# Mutations in a minibinder against a DUF2087 domain-containing protein

The target is a DUF2087 domain-containing protein from Actinomycetes.

Target sequence: MFRPDLQDALRDRDAVLRSFLAADGTLTSIPTRIRKRLVVLDLLAQEFEPGEKYDETEVNNRLRAYHPDVAALRRYLVEEGFLERAEGRYWRSGGTVLD

Starting binder sequence: MSAEQLVERAIREARRIARSVRRGDAILAEVSVARLKRLLARLREVGKIRRRIEEAQRLLAEREKVMKGNPEEAIRLAEEIAEELEEAKREVRQ

Predicted starting complex, target first:
């Protein structure tokens, strides 16, 4: 789905990521403002391949690498349209496709 | 995720390191390094490719020692990691 607010938020991508990522690639905090949070969520979405399905345990395992509050990250990814969920399975539904 | 799929992801991350350094995207390069480290740790459990994964880990550690003023060496090491992982991919298919 096209998402104009993500495109706008990504104009500040480098500054936002410098603010919220530690050198080891973990999040120092989850942004409270939606514009900054969209940038972080777009990065996290790269853990999930378009066209693949994941159960919740696999989703949690990948998100745990970034921050201990995996339930919040998972919830935000679904709420903001980066992942979709049905019948216990998750899949990539939005975000930047990096080559 | 199968071992082959994990190797394919690792190859993509190694190549993203090289591409990110070429573009001057230090943040994506660092994130790609962190993702590659986690993938290699998982892949080390696959016995038939362990030696290849250990070599990729050594090359990645050497890359982390490269000064920011020497992007050509950082790119070369990332490409060498990708080549090791391409060989690991062939071996896991056998």
């Amino acid at each position: 789905m096209f998402r104009p607010d993500l495109q706008d938020a990504l104009r500040d991508r480098d500054a936002v990521l410098r603010s919220f990522l530690a050198a080891d690639g973990t999040l120092t905090s989850i942004p409270t403002r939606i514009r900054k949070r969209l940038v972080v969520l777009d990065l996290l979405a790269q853990e999930f391949e378009p066209g693949e399905k994941y159960d919740e345990t696999e989703v949690n395992n990948r998100l745990r690498a970034y921050h201990p509050d995996v339930a919040a990250l998972r919830r935000y990814l679904v709420e903001e349209g980066f992942l979709e969920r049905a019948e216990g399975r998750y899949w990539r539904s939005g975000g930047t496709v990096l080559d | 995720m199968s071992a082959e799929q994990l190797v394919e992801r690792a190859i993509r991350e190694a190549r993203r390191i090289a591409r990110s350094v070429r573009r001057g995207d230090a943040i994506l390069a660092e994130v790609s390094v962190a993702r590659l480290k986690r993938l290699l740790a998982r892949l080390r459990e696959v016995g038939k490719i362990r030696r290849r994964i250990e070599e990729a880990q050594r090359l990645l550690a050497e890359r982390e020692k490269v000064m920011k003023g020497n992007p050509e060496e950082a790119i070369r090491l990332a490409e060498e990691i990708a080549e090791e992982l391409e060989e690991a991919k062939r071996e896991v298919r056998q």

All structures and binding effects described here are predicted, not measured.

1. The first mutant changes binder arginine 19 to valine, in helix 1, where the arginine only grazes target Asp99. Under this mutation, predicted affinity holds steady. Val19 makes no lasting contact with the target, and so marginal an interaction probably leaves little to lose. The starting design remains the current lead.

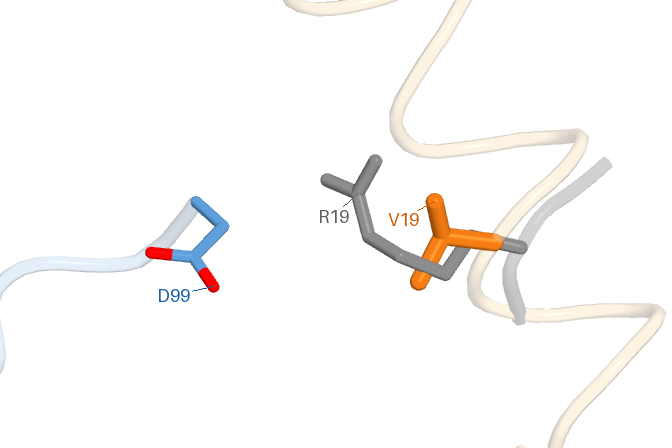
Arginine 19 to valine beside target Asp99, with the old side chain in gray, the new one in orange and target residues in blue. These views use one predicted model apiece and draw its polar contacts as dashes; the text goes by what most predictions agree on, which may be fewer bonds.

2. Binder aspartate 25 to tyrosine replaces a loop residue that forms a salt bridge with target Arg13 and lies near the like-charged target Asp14. The mutation makes for a worse predicted binder and is dropped. The mutant cannot be placed reliably on the target, so its contacts are unknown, but losing the charge pair is a plausible cause.

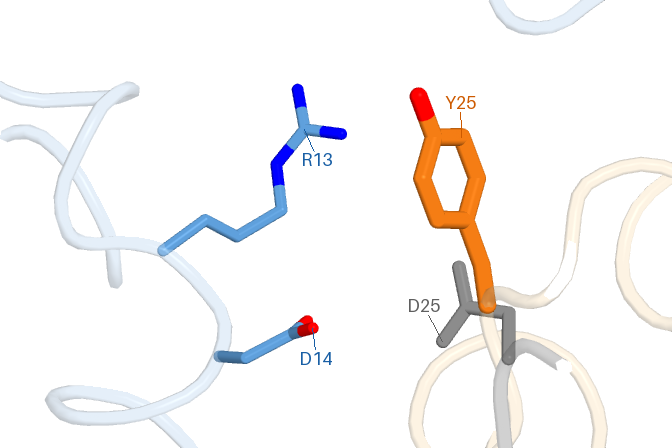
Aspartate 25 to tyrosine, with target Arg13 and Asp14.

3. Binder glutamate 13 to lysine reverses the charge of a helix 1 residue that has no stable target contact. The mutation is predicted to yield a far tighter binder, which becomes the current lead. Lys13 forms a salt bridge with target Glu47, while binder Arg35 gives up its own. Binder Val31 now rests against target Tyr66, and binder Arg12 pairs with target Glu52 while approaching target Arg62. The gain may owe as much to removing a negative charge near Glu47 as to the new bridge.

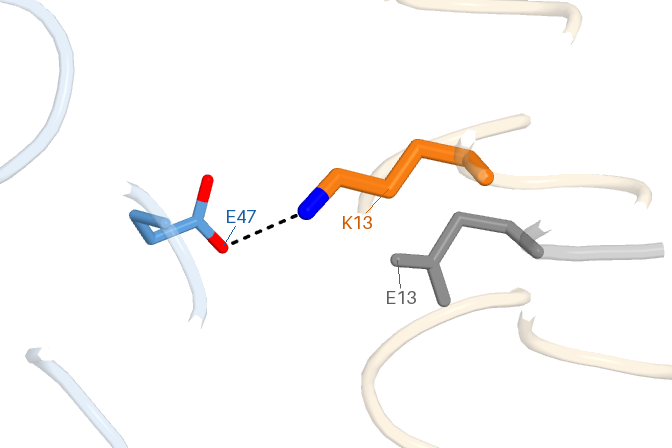
Glutamate 13 to lysine, with target Glu47.

4. Binder arginine 9 to tyrosine alters a helix 1 residue that lies against target Arg62 despite their shared positive charge. Binding is expected to stay level with the current lead, and the mutant is set aside. Tyr9 keeps the Arg62 contact and hydrogen-bonds to target Glu47, while binder Ala34 meets target Asp24. These contacts look favorable but apparently add too little on their own.

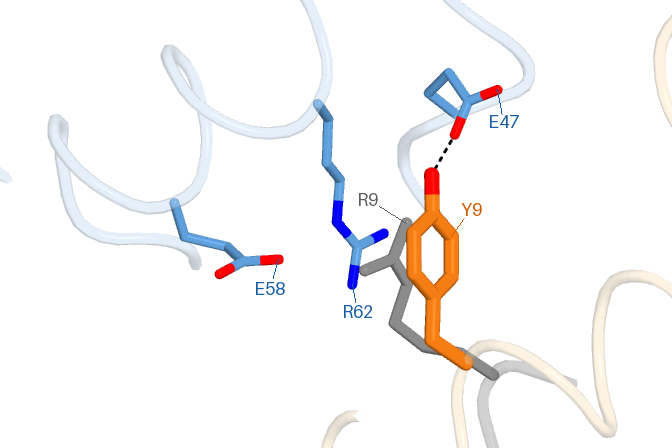
Arginine 9 to tyrosine, with target Glu47, Glu58 and Arg62.

5. Binder alanine 26 to glycine removes a helix 2 methyl group from a residue that just brushes target Arg18. The prediction is that this probably makes no difference to binding, so alanine stays. Gly26 has no persistent target contact, and the methyl group seems to contribute little.

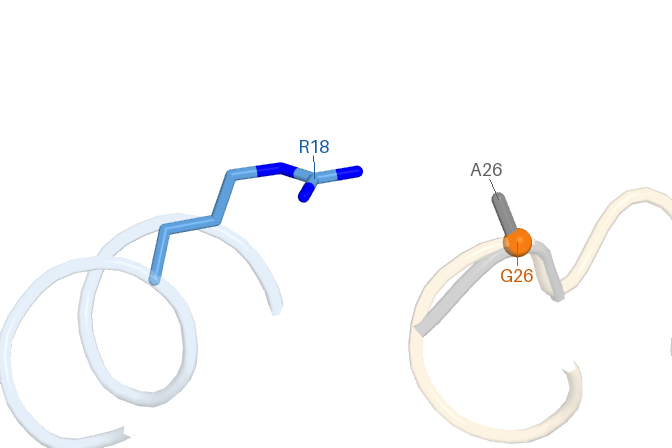
Alanine 26 to glycine, with target Arg18.

6. This mutant combines binder alanine 14 to valine, in helix 1, with arginine 35 to glutamate, in helix 2. Ala14 does not engage the target, whereas Arg35 hydrogen-bonds to the backbone of target Asp24 and Gly25 and leans on target Ala65. Compared with the current lead, the mutant is computed to bind worse, and neither mutation is kept. Val14 also finds no partner, and Glu35 scarcely reaches Ala65. Binder Ala34 and Arg38 pick up contacts with Asp24, but binder Arg12 loses its bridge to target Glu52. A carboxylate may be unwelcome near target Asp24 and Glu47, although an effect of Val14 cannot be excluded.

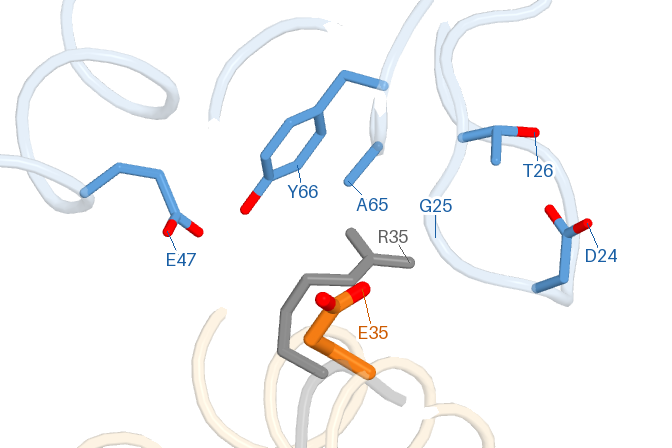
Arginine 35 to glutamate, with target Asp24, Gly25, Glu47, Ala65 and Tyr66.

7. Binder arginine 23 to tyrosine replaces a helix 1 side chain that lies along target Leu98 and forms a salt bridge with target Asp99. Under this mutation, predicted affinity goes down, and arginine is retained. Tyr23 holds neither contact. Arginine probably suits this loop by offering both a flexible aliphatic stem for the leucine and a charged tip for the aspartate.

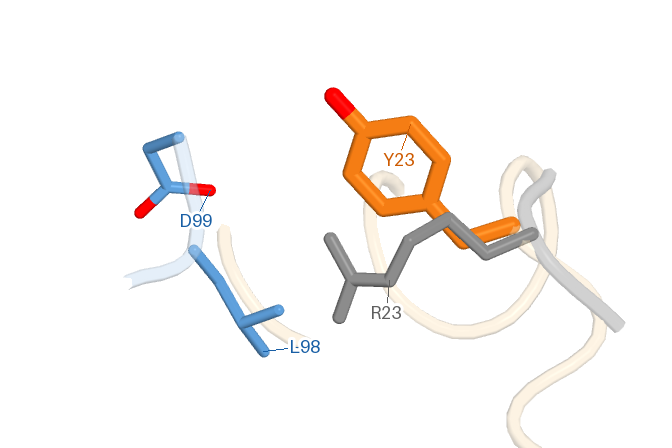
Arginine 23 to tyrosine, with target Leu98 and Asp99.

8. Methionine 1 to asparagine changes the binder's N-terminal residue, which makes only glancing contact with target Glu58 and Arg62. In the prediction this makes for an essentially unchanged binder, and methionine stays. Asn1 has no regular partner on the target, suggesting that those light contacts matter little.

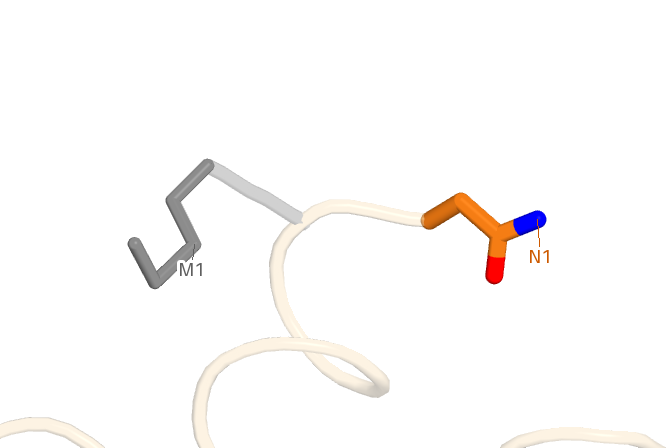
Methionine 1 to asparagine, with the old binder laid onto the new pose and no target residue near enough to draw.

9. Binder methionine 1 to glutamate places a charge at the same position, on the fringe of target Glu58 and Arg62. The mutation yields a binder modelled as equivalent to the current lead and is not adopted. Glu1 forms no lasting pair with Arg62. Binder Arg35 gains contact with target Tyr66 and binder Arg12 moves away from Arg62, without evident benefit. The chain end may be too loosely engaged for its chemistry to count.

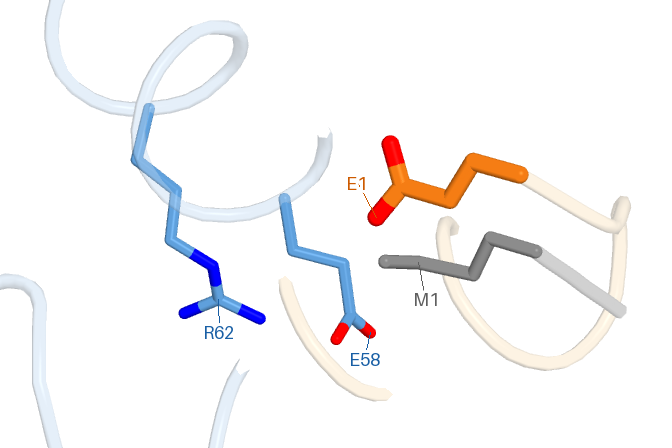
Methionine 1 to glutamate, with target Glu58 and Arg62.

10. Binder lysine 13 to leucine comes together with valine 66 to aspartate. Lys13 bridges to target Glu47, while Val66, in helix 3, has no stable target contact. Binding of this mutant is expected to stay level with the current lead, which is retained. Neither new residue engages the target. Binder Arg35 takes over the Glu47 bridge and touches target Tyr66, releasing the backbone of target Asp24; binder Ala34 meets Asp24, and binder Arg19 loses a bridge to target Asp99. The lysine thus appears replaceable by a neutral residue, perhaps because Arg35 compensates.

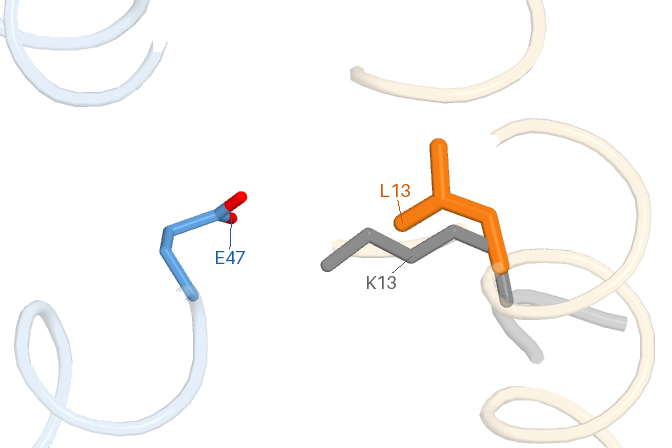
Lysine 13 to leucine, with target Glu47.

11. Binder arginine 19 to glutamate reverses a charge that, in the current lead, sits against target Asp99 in a salt bridge. As modelled, the mutation probably has no effect on binding, and it is not carried forward. Glu19 only skims Asp99. As with valine at this position, the result suggests that the contact is dispensable.

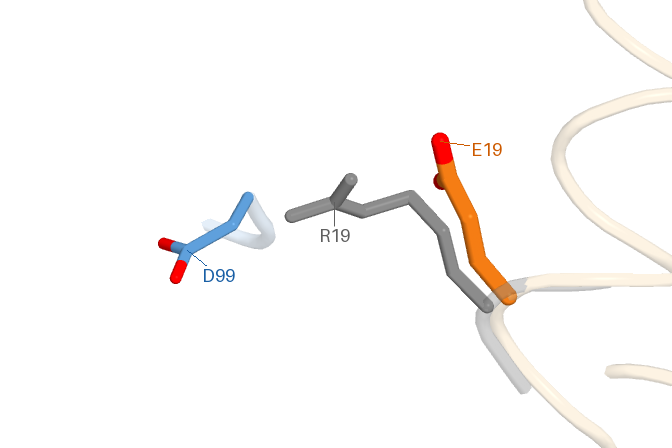
Arginine 19 to glutamate, with target Asp99.

12. Binder isoleucine 27 to tyrosine enlarges a helix 2 residue nestled against Asp14, Leu17 and Arg18 on a target helix. Relative to the current lead, predicted binding is far worse, so isoleucine stays. No dependable arrangement of the complex emerges. The likely explanation is that a site fitting a compact, branched hydrocarbon cannot accommodate a long aromatic side chain with a polar tip.

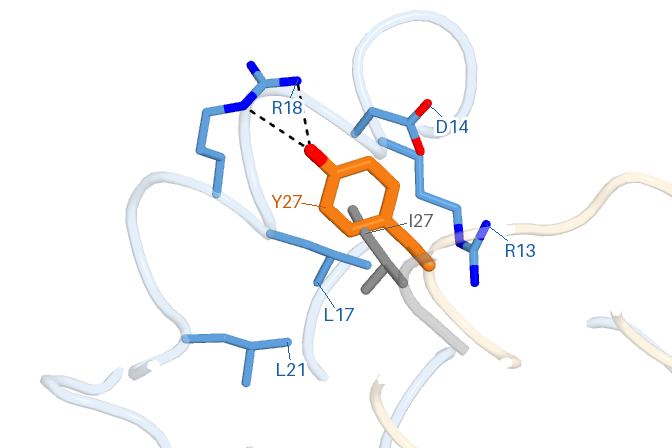
Isoleucine 27 to tyrosine, with target Arg13, Asp14, Leu17, Arg18 and Leu21.

13. Binder arginine 9 to phenylalanine is paired with leucine 28 to alanine. Arg9 lies against target Arg62, and Leu28, in helix 2, lightly touches target Arg13, Leu43 and Leu98. Under these mutations, computed affinity falls, and both are discarded. Phe9 still meets Arg62, but Ala28 only grazes Arg13. Binder Arg19 loses target Asp99, and binder Arg38 replaces Arg35 on the backbone of target Asp24. Since tyrosine is tolerated at position 9, the shortened leucine is a reasonable suspect, but phenylalanine lacks tyrosine's hydroxyl and the two effects cannot be separated.

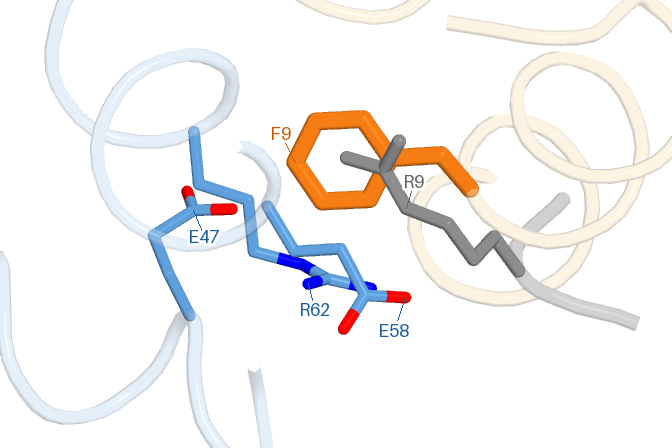
Arginine 9 to phenylalanine, with target Glu47, Glu58 and Arg62.

14. Binder arginine 9 to tyrosine returns alongside arginine 35 to isoleucine. Arg9 abuts target Arg62, while Arg35 contacts target Ala65 and the backbone of target Asp24 and Gly25. The pair makes for a better predicted binder, which becomes the current lead. Tyr9 lies against target Glu47 and Arg62, hydrogen-bonding to the former, and Ile35 settles onto target Ala65 and Tyr66. Binder Met1, Val31 and Ala34 gain contacts with target Asn61, Leu21 and Asp24, respectively, while binder Arg19 loosens against target Asp99. Because Tyr9 alone is neutral, the gain probably arises from the nonpolar fit of Ile35, by itself or in concert with the tyrosine.

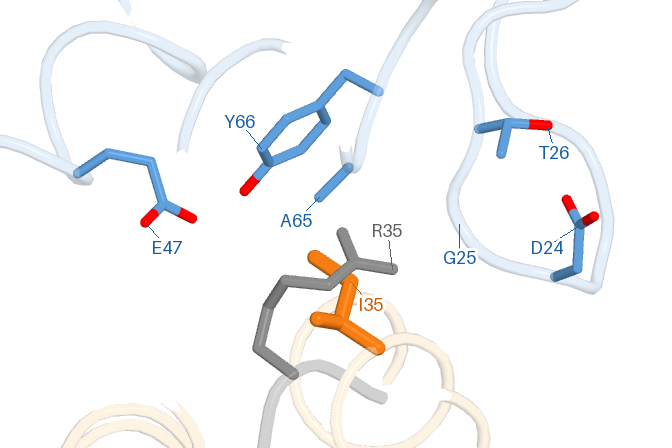
Arginine 35 to isoleucine, with target Asp24, Gly25, Glu47, Ala65 and Tyr66.

15. Binder arginine 12 to glutamate accompanies glutamate 55 to arginine. Arg12, in helix 1, bridges to target Glu52 but sits near the positive target Arg62; Glu55, in helix 3, has no regular target partner. Together the mutations are predicted to yield a tighter binder, and both enter the current lead. Glu12 forms a salt bridge with Arg62, which binder Lys13 now also approaches, while Arg55 stays unengaged. Turning repulsion into attraction is the likeliest cause, though an indirect contribution from Arg55 remains possible.

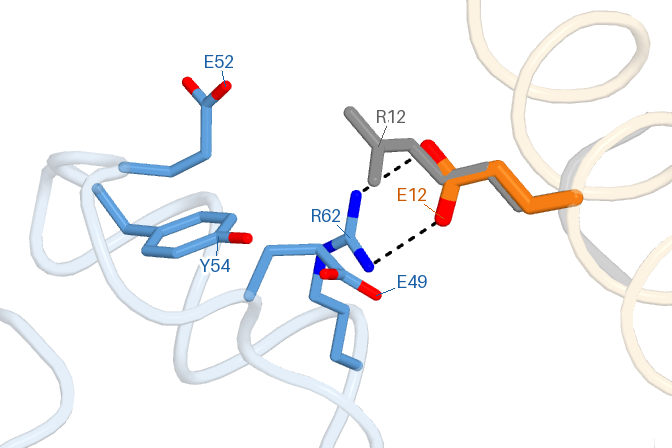
Arginine 12 to glutamate, with target Glu49, Glu52, Tyr54 and Arg62.

16. Binder lysine 13 to aspartate reverses the charge that pairs with target Glu47 and lies near target Arg62. Binding is expected to decrease sharply relative to the current lead, and lysine is kept. Asp13 makes no stable target contact, and the binder adopts a different pose. Both acidic residues fare poorly here while leucine is tolerated, which points to repulsion from Glu47.

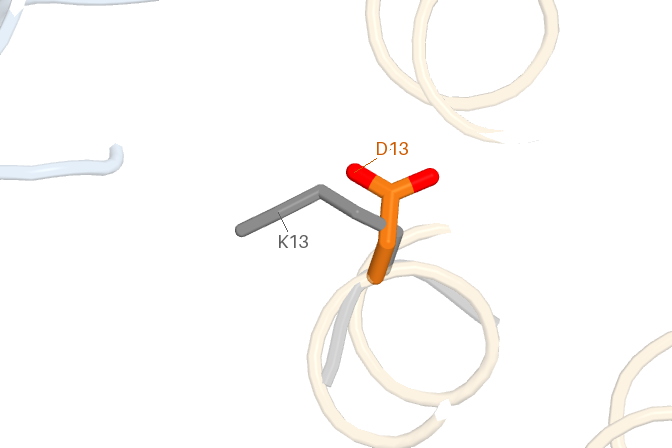
Lysine 13 to aspartate, with the old binder laid onto the new pose and no target residue near enough to draw.

The best design overall is mutant 15, predicted to bind far better than the start, with a confidently modelled interface. It carries arginine 9 to tyrosine, arginine 12 to glutamate, glutamate 13 to lysine, arginine 35 to isoleucine and glutamate 55 to arginine.

Final binder sequence: MSAEQLVEYAIEKARRIARSVRRGDAILAEVSVAILKRLLARLREVGKIRRRIERAQRLLAEREKVMKGNPEEAIRLAEEIAEELEEAKREVRQ

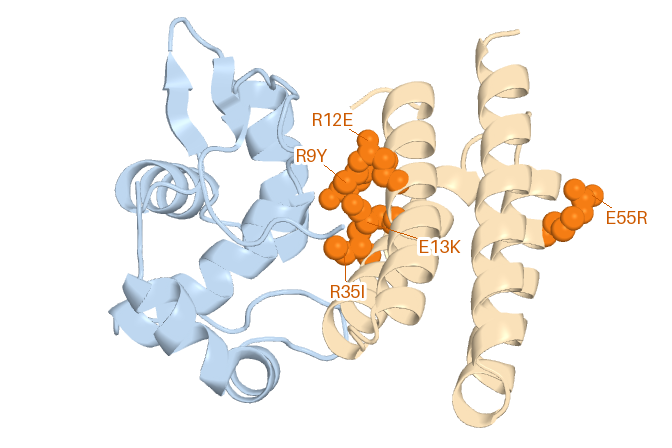
The final complex, with the target in pale blue, the binder in pale orange and side chains that differ from the start as orange spheres.

Against this target, the predictions favor matched charges along binder helix 1: an acid at position 12 facing target Arg62, and a non-acidic residue, such as lysine, at 13 beside target Glu47. Binder Tyr9 and Arg16 also engage Glu47, though tyrosine alone brings no gain and Arg16 is untested. Arginine at 23 and aspartate in the loop at 25 pair with target Asp99 and Arg13, respectively, and both are preferred to tyrosine.

On helix 2, the predictions favor compact nonpolar side chains: isoleucine at 27 against target Asp14, Leu17 and Arg18, and isoleucine at 35 against target Ala65 and Tyr66, with binder Val31 between them and Leu28 probably worth keeping. Binder positions 1, 19 and 26 tolerate the substitutions tried. The changes to avoid are an acid at 13, a bulky aromatic at 27 and, less certainly, an acid at 35.